# Molecular recognition of a DUF1905 domain by a nanobody

The binder covers a surface of strands rich in aromatic side chains, bordered by loops and short helices, on a DUF1905 domain-containing protein from Pseudomonadota. All structures and binding changes described here are computational predictions, not observations.

Target: MRASIASSGTQSVYRFRAKLWRWSAGKTAWYFITLPAKVSREVRLVDAGPRRTGFGSLRVEVTLGSSTWQTSIFPSAPLKAYLLPVKAQVRKKEGLLEGRQMNVQLVVRRGG

Starting nanobody: QVQLQESGGGLEQAGDSLRLSCAASGLTGLGIAEGWFRQAPGKEREFVAYIDVIRDSTYYTNSVKGRFTISRDNAKNTVYLQMNSLKPEDTAVYYCARHEYIIGGDDDYAYDYWGQGTQVTVSS

Backbone model:
């Protein structure tokens, strides 16, 4: 398997508010938040490596309400920002709906 | 298990055109990006073009803008790279790649899946 999973050796912690939005792929809907522009720029500095090895996803730990989990964030060039998927398990547990403002804590680890 | 198979590489003259195809099978996650990278002899692999599936947008490295076009056929799970006005500098092994997001139990993760590569050689 040829997968690149980046991990940071130095923690960077971000806290921000963001809204949930919905996108459909085939038979199911997917839900994302867009990291604020300032946070996305700071996260991009943490991910300073060349893009020759892959698409630029970063491993993160996310806390929303009482839920904490490991996932990846993805760069989106048209939004000049990172996207964070929010899976159904978390949305159900935390009562999250499209358009709802939420407090997000995101931990990014730098390679080291 | 995801498998990507490139085809369409070959030997071309400068100024010619070539179309690469990448067929995907065994898809199990959310495909969020699909694209092409290339590696010339003695050089690092570099980004060429990709489709951001969520935003339905295409992106190109500067050296191929206006000459290469990426497209996809969703019914065939196939991504194409149309390469026009080829230059000797385009000589490389071309890899298709697919970025998938996979929901796990306790962990979610993203993978970059790669094809085996197809050689494109452009002579002057």
């Amino acid at each position: 398997m040829r997968a690149s999973i980046a991990s940071s050796g130095t923690q960077s912690v971000y806290r921000f508010r963001a809204k949930l939005w919905r996108w459909s792929a085939g038979k199911t809907a997917w839900y994302f938040i867009t990291l604020p522009a300032k946070v996305s720029r700071e996260v991009r500095l943490v991910d300073a490596g060349p893009r020759r090895t892959g698409f630029g996803s970063l491993r993160v730990e996310v806390t929303l309400g009482s839920s904490t989990w490991q996932t990846s964030i993805f760069p989106s060039a048209p939004l000049k920002a990172y996207l964070l998927p929010v899976k159904a398990q978390v949305r159900k547990k935390e009562g999250l709906l499209e358009g709802r403002q939420m407090n997000v804590q995101l931990v990014v680890r730098r390679g080291g | 298990q995801v498998q990507l198979q490139e085809s369409g590489g070959g030997l071309e003259q400068a100024g010619d055109s070539l179309r690469l195809s990448c067929a995907a099978s065994g898809l199990t996650g959310l495909g969020i990006a699909e694209g092409w990278f290339r590696q010339a002899p003695g050089k690092e692999r570099e980004f060429v073009a990709y489709i951001d599936v969520i935003r339905d947008s295409t992106y190109y490295t500067n050296s191929v803008k206006g000459r290469f076009t990426i497209s996809r056929d969703n019914a065939k799970n196939t991504v194409y790279l149309q390469m026009n006005s080829l230059k000797p500098e385009d000589t490389a092994v071309y890899y298709c790649a697919r970025h998938e997001y996979i929901i796990g139990g306790d962990d979610d993760y993203a993978y970059d899946y790669w094809g085996q590569g197809t050689q494109v050689t452009v002579s002057s």

Numbering is sequential along each chain, rather than by an antibody scheme. The binder's CDR1 and CDR2 meet target Trp23, while CDR3 extends from target Phe55 past Phe74 to Lys87. Each variant is built on and compared with the template, the best design so far.

## 1. D106N

D106N is expected to leave the complex about as stable as before. Binder Asp106, in CDR3, only grazes target Trp69, Gln70 and Lys87, as does asparagine. Its charge seems to contribute little.

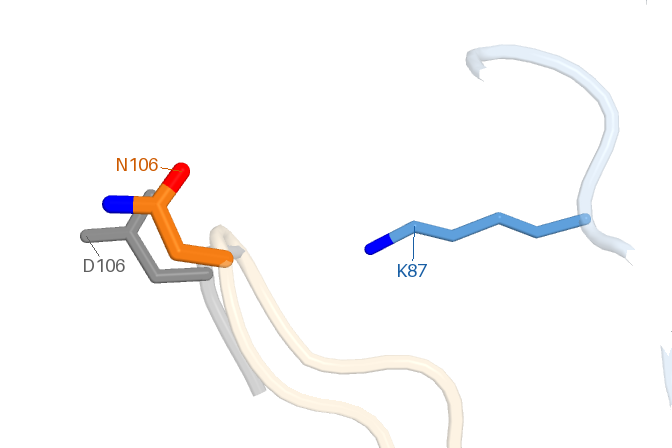
D106N near target Lys87, with the old side chain gray, the new one orange and the target blue. Only one of the repeated predictions is pictured each time, with dashes for its possible hydrogen bonds; the description keeps to bonds found in a majority of the models.

## 2. I32L

Variant I32L is modelled as equivalent to the template. Either isomer at this CDR1 position lies against target Phe74, offering a similar nonpolar surface. Binder Ile54 and Ile103 lose contacts with target Leu83 and Lys87, respectively, at no evident cost.

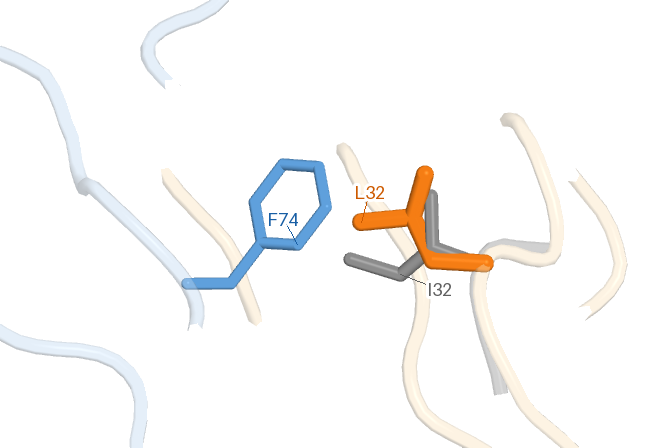
I32L beside target Phe74.

## 3. L30I, Y101F, I103V

The combination L30I, Y101F and I103V matches the template in predicted binding. All three binder positions retain their packing: 30 against target Trp23 and Trp30, 101 against Trp30, Phe74 and Pro85, and 103 against Trp30 and Lys87. Phenylalanine gives up the tyrosine's hydrogen bond to target Thr71, suggesting that the ring matters more than its hydroxyl.

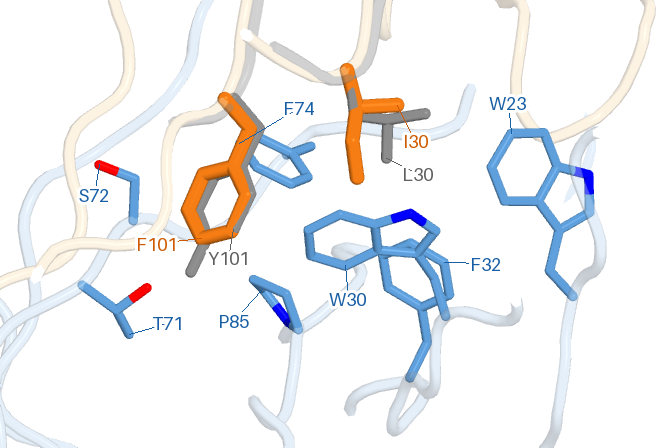
Y101F and L30I among target Trp23, Trp30, Thr71, Phe74 and Pro85.

## 4. Y111W

Y111W brings no appreciable change in computed binding. Neither ring at this CDR3 position makes lasting contact with the target, so the extra surface apparently goes unused.

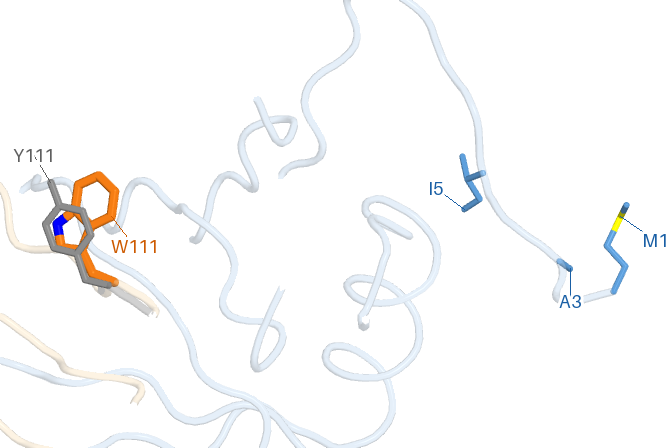
Y111W with target Met1, Ala3 and Ile5.

## 5. G35I, Y101V, D108N

According to the prediction, the variant carrying G35I, Y101V and D108N binds far worse than the template. No reliable binding geometry emerges, so only the old contacts offer clues. Isoleucine adds bulk where binder Gly35 skirts target Phe55, valine removes the ring of binder Tyr101, and asparagine removes the charge pairing binder Asp108 with target Lys87. Any of these could contribute.

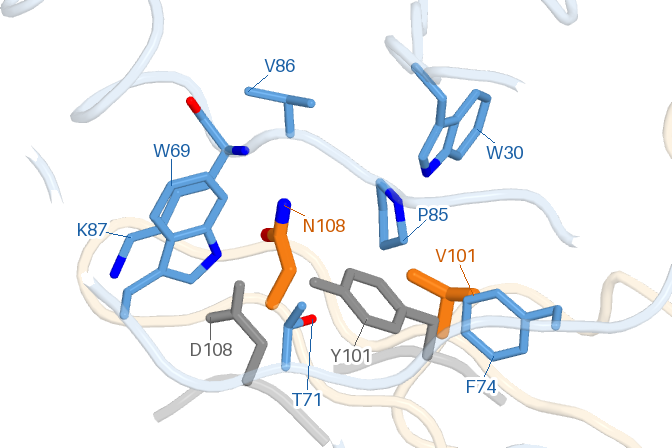
D108N and Y101V with target Trp30, Trp69, Thr71, Phe74 and Lys87.

## 6. D106W

With D106W in place, predicted binding stays level. The aspartate's glancing contacts disappear, and tryptophan finds no stable partner. As with asparagine, this binder side chain appears largely uninvolved.

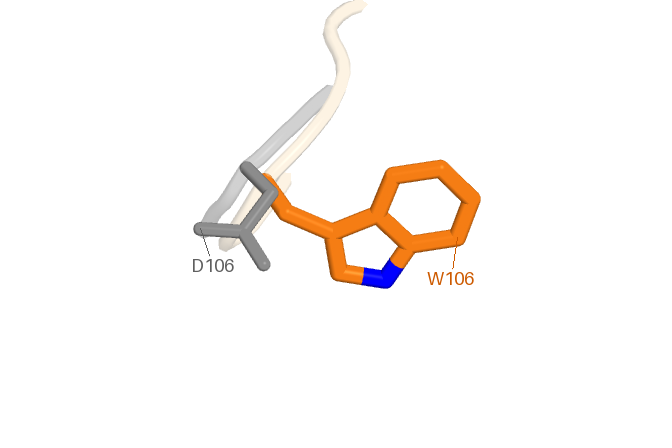
D106W, with no target residue close enough to be drawn.

## 7. R55L

R55L is expected to strengthen the complex. In CDR2, both the arginine and the leucine rest on target Pro78 and Leu79, a nonpolar patch that may be better served without a long, charged side chain.

In CDR3, new hydrogen bonds join binder Asp106, Asp107 and Asp108 to target Lys87, Gln70 and Trp69, respectively, while binder Arg45 and Asp112 lose theirs to the target backbone. This variant becomes the template.

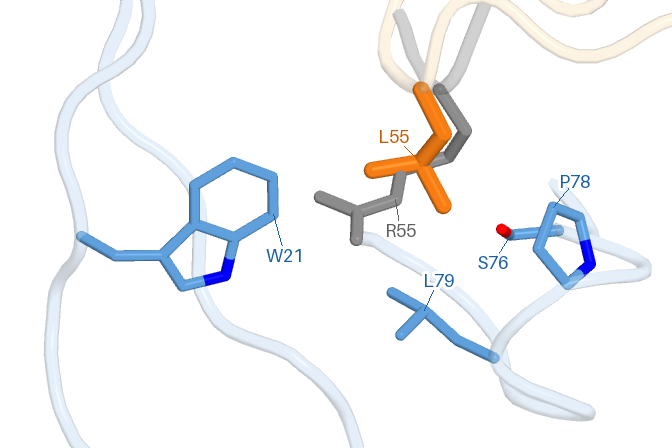
R55L beside target Pro78 and Leu79.

## 8. L30V

Variant L30V is modelled as a weaker binder. Binder Leu30 spans target Trp23 and Trp30, whereas valine reaches only Trp30. Isoleucine kept both contacts in variant 3, so side-chain length is the likely issue.

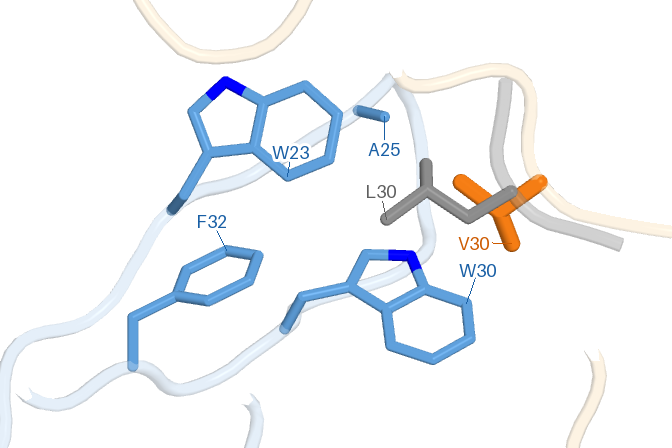
L30V near target Trp23 and Trp30.

## 9. A33P, Y101S, G104S

Together, A33P, Y101S and G104S fall far below the template in predicted binding, and the nanobody shifts on the target. Binder Pro33 loses the alanine's contact with target Phe55. Binder Ser101 keeps target Phe74 but abandons Trp30 and Pro85, and position 104 goes from brushing target Lys87 to brushing Trp30.

A new salt bridge between binder Asp52 and target Arg44 does not compensate. Lost packing is a plausible cause, though no single mutation can be blamed.

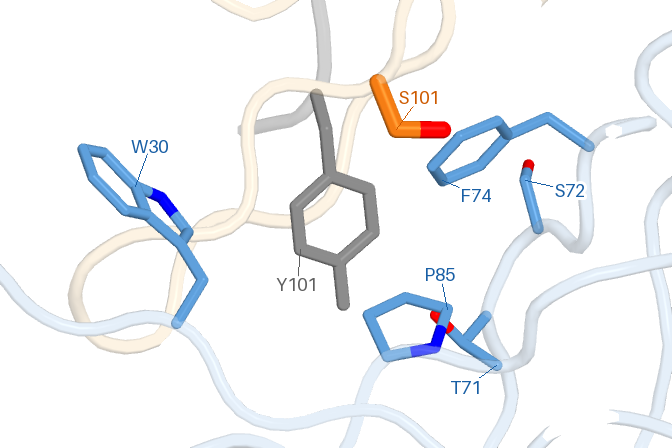
Y101S with target Trp30, Phe74 and Pro85.

## 10. A97V

A97V gives a decrease in computed binding. Both residues, at the base of CDR3, touch target Phe55, but binder His99 loses its hydrogen bond to target Ser57 and binder Tyr101 leaves target Phe74. Although other contacts form, the branched valine may crowd the site and displace the loop.

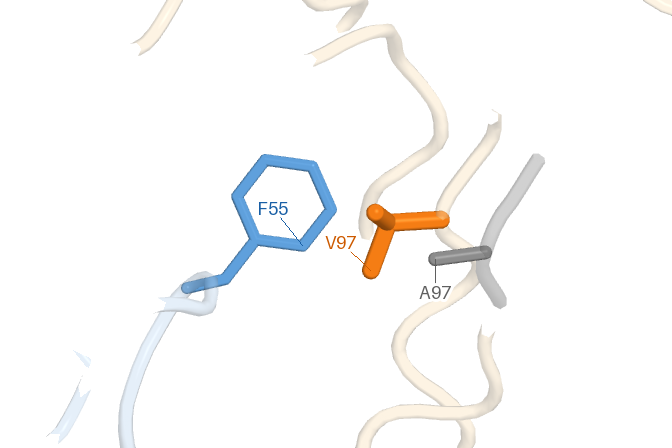
A97V against target Phe55.

## 11. I32L, Y101L, I103E

The variant combining I32L, Y101L and I103E is predicted to bind far worse than the template. Binder Leu32 still meets target Phe74. Binder Leu101 retains target Trp30 and Pro85 but loses Phe74, while binder Glu103 retains Trp30 but loses Lys87. Like variants 5 and 9, this one lacks a ring at 101, a suggestive pattern even though other mutations accompany each loss.

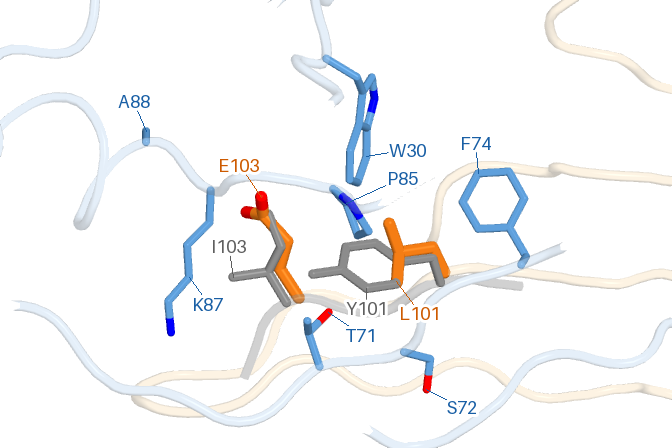
Y101L and I103E with target Trp30, Phe74, Pro85 and Lys87.

## 12. Y50K, V53L, L55N

With Y50K, V53L and L55N in CDR2, predicted binding holds steady. Binder Lys50 lies against target Phe55 as the tyrosine did, presumably through its methylene groups, while binder Leu53 makes less contact with target Trp23 than valine did. Binder Asn55 keeps target Pro78 and trades Leu79 for a hydrogen bond to Ser76. A neutral polar residue may therefore also suit position 55, although opposing effects could cancel. The template is unchanged.

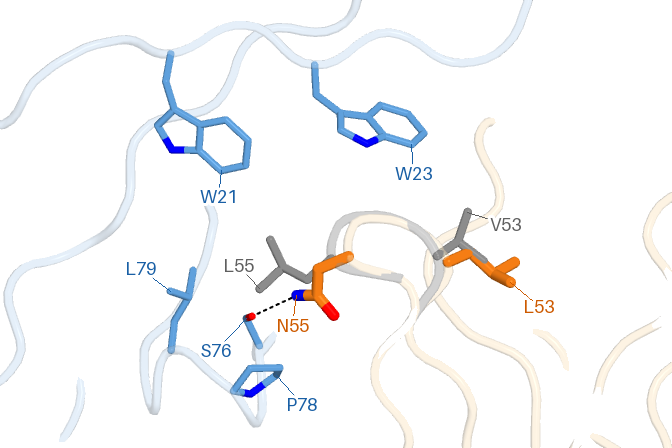
L55N and V53L with target Trp23, Ser76, Pro78 and Leu79.

## 13. I32L

I32L, now in the template containing Leu55, is expected to weaken the complex. Leucine again touches target Phe74, but this time binder Tyr101 loses its contact with that ring. Since the same mutation was neutral in variant 2, its effect probably depends on how the surrounding loops sit.

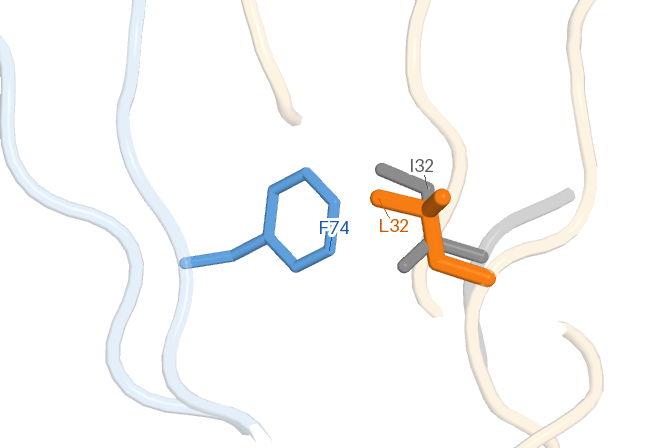
I32L next to target Phe74.

## 14. D108E

Variant D108E is modelled as a poorer binder. Binder Asp108 forms a salt bridge with target Lys87 and hydrogen-bonds to target Trp69, as well as to Arg59 and Gln70 through its own backbone. Glutamate replaces this network with a backbone hydrogen bond to target Thr71 and simple packing against Lys87. The charge is the same, so the extra methylene presumably spoils the geometry.

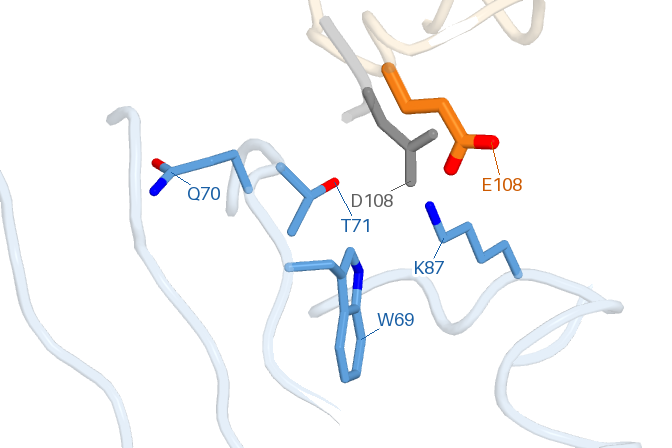
D108E among target Trp69, Gln70, Thr71 and Lys87.

## 15. R98L

R98L outperforms the template in predicted binding. Both side chains at this CDR3 position make only marginal contact with target Phe55, so direct packing does not explain the gain. New hydrogen bonds from the backbone of binder Gly104 to target Lys87 and from binder Asp108 to target Thr71 suggest a better-seated loop. The mutation is carried forward.

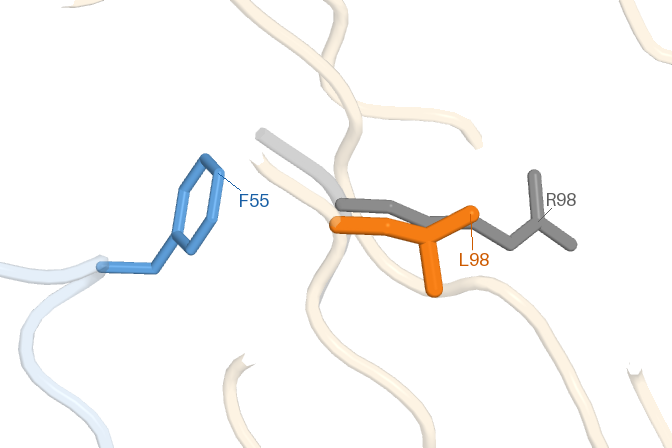
R98L near target Phe55.

## 16. E34Q, S57G, I103E

E34Q, S57G and I103E together give an increase in computed binding. Before and after, binder position 34 in CDR1 only skims target Phe55, and position 57 in CDR2 only skims Pro78. Binder Glu103 lies against target Trp30 and Lys87, as isoleucine did.

The nearby lysine may favor an acid, but no salt bridge appears, and I103E was also part of the much weaker variant 11. The contacts do not explain the gain or assign it to one mutation. All three are kept.

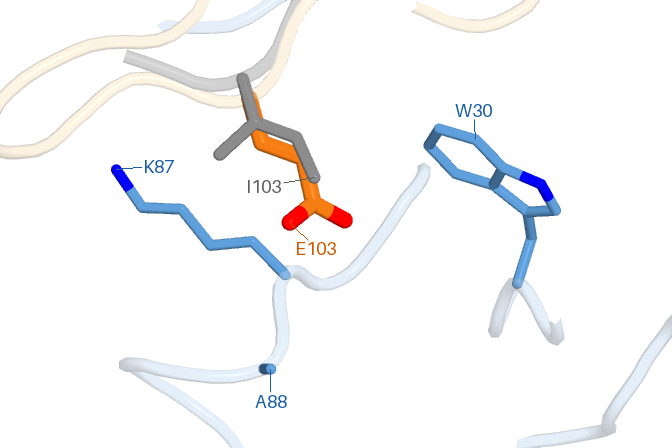
I103E with target Trp30, Lys87 and Ala88.

## The resulting design

The best design carries E34Q, R55L, S57G, R98L and I103E. Its interface is modelled with confidence, and it is predicted to bind far better than the starting nanobody.

Final nanobody: QVQLQESGGGLEQAGDSLRLSCAASGLTGLGIAQGWFRQAPGKEREFVAYIDVILDGTYYTNSVKGRFTISRDNAKNTVYLQMNSLKPEDTAVYYCALHEYIEGGDDDYAYDYWGQGTQVTVSS

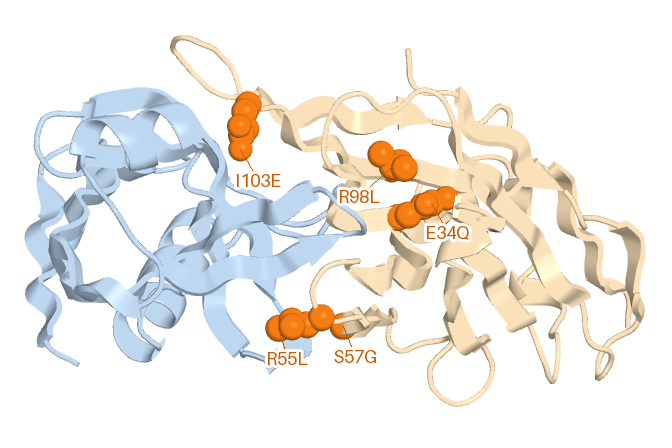
The whole final complex, with the target pale blue, the binder pale orange and the side chains that differ from the start as orange spheres.

## What the target wants from a binder

The predictions favor nonpolar coverage of the target's aromatic residues. Binder position 101 appears to need a ring against target Trp30, Phe74 and Pro85, and position 30 enough length to reach both target Trp23 and Trp30. Isoleucine is the safer choice at 32, and a small alanine suits 97, against target Phe55. Binder Ile54 and His99 also carry the modelled interface but are never varied.

On the polar side, the predictions favor aspartate at binder position 108, paired with target Lys87. They prefer leucine to arginine at 55 and 98, possibly because the target is itself rich in basic residues, while the substitutions tried at 106 and 111 make little difference. The changes to avoid are shortening binder Leu30, enlarging Ala97, lengthening Asp108 and, on less direct evidence, removing the ring at 101.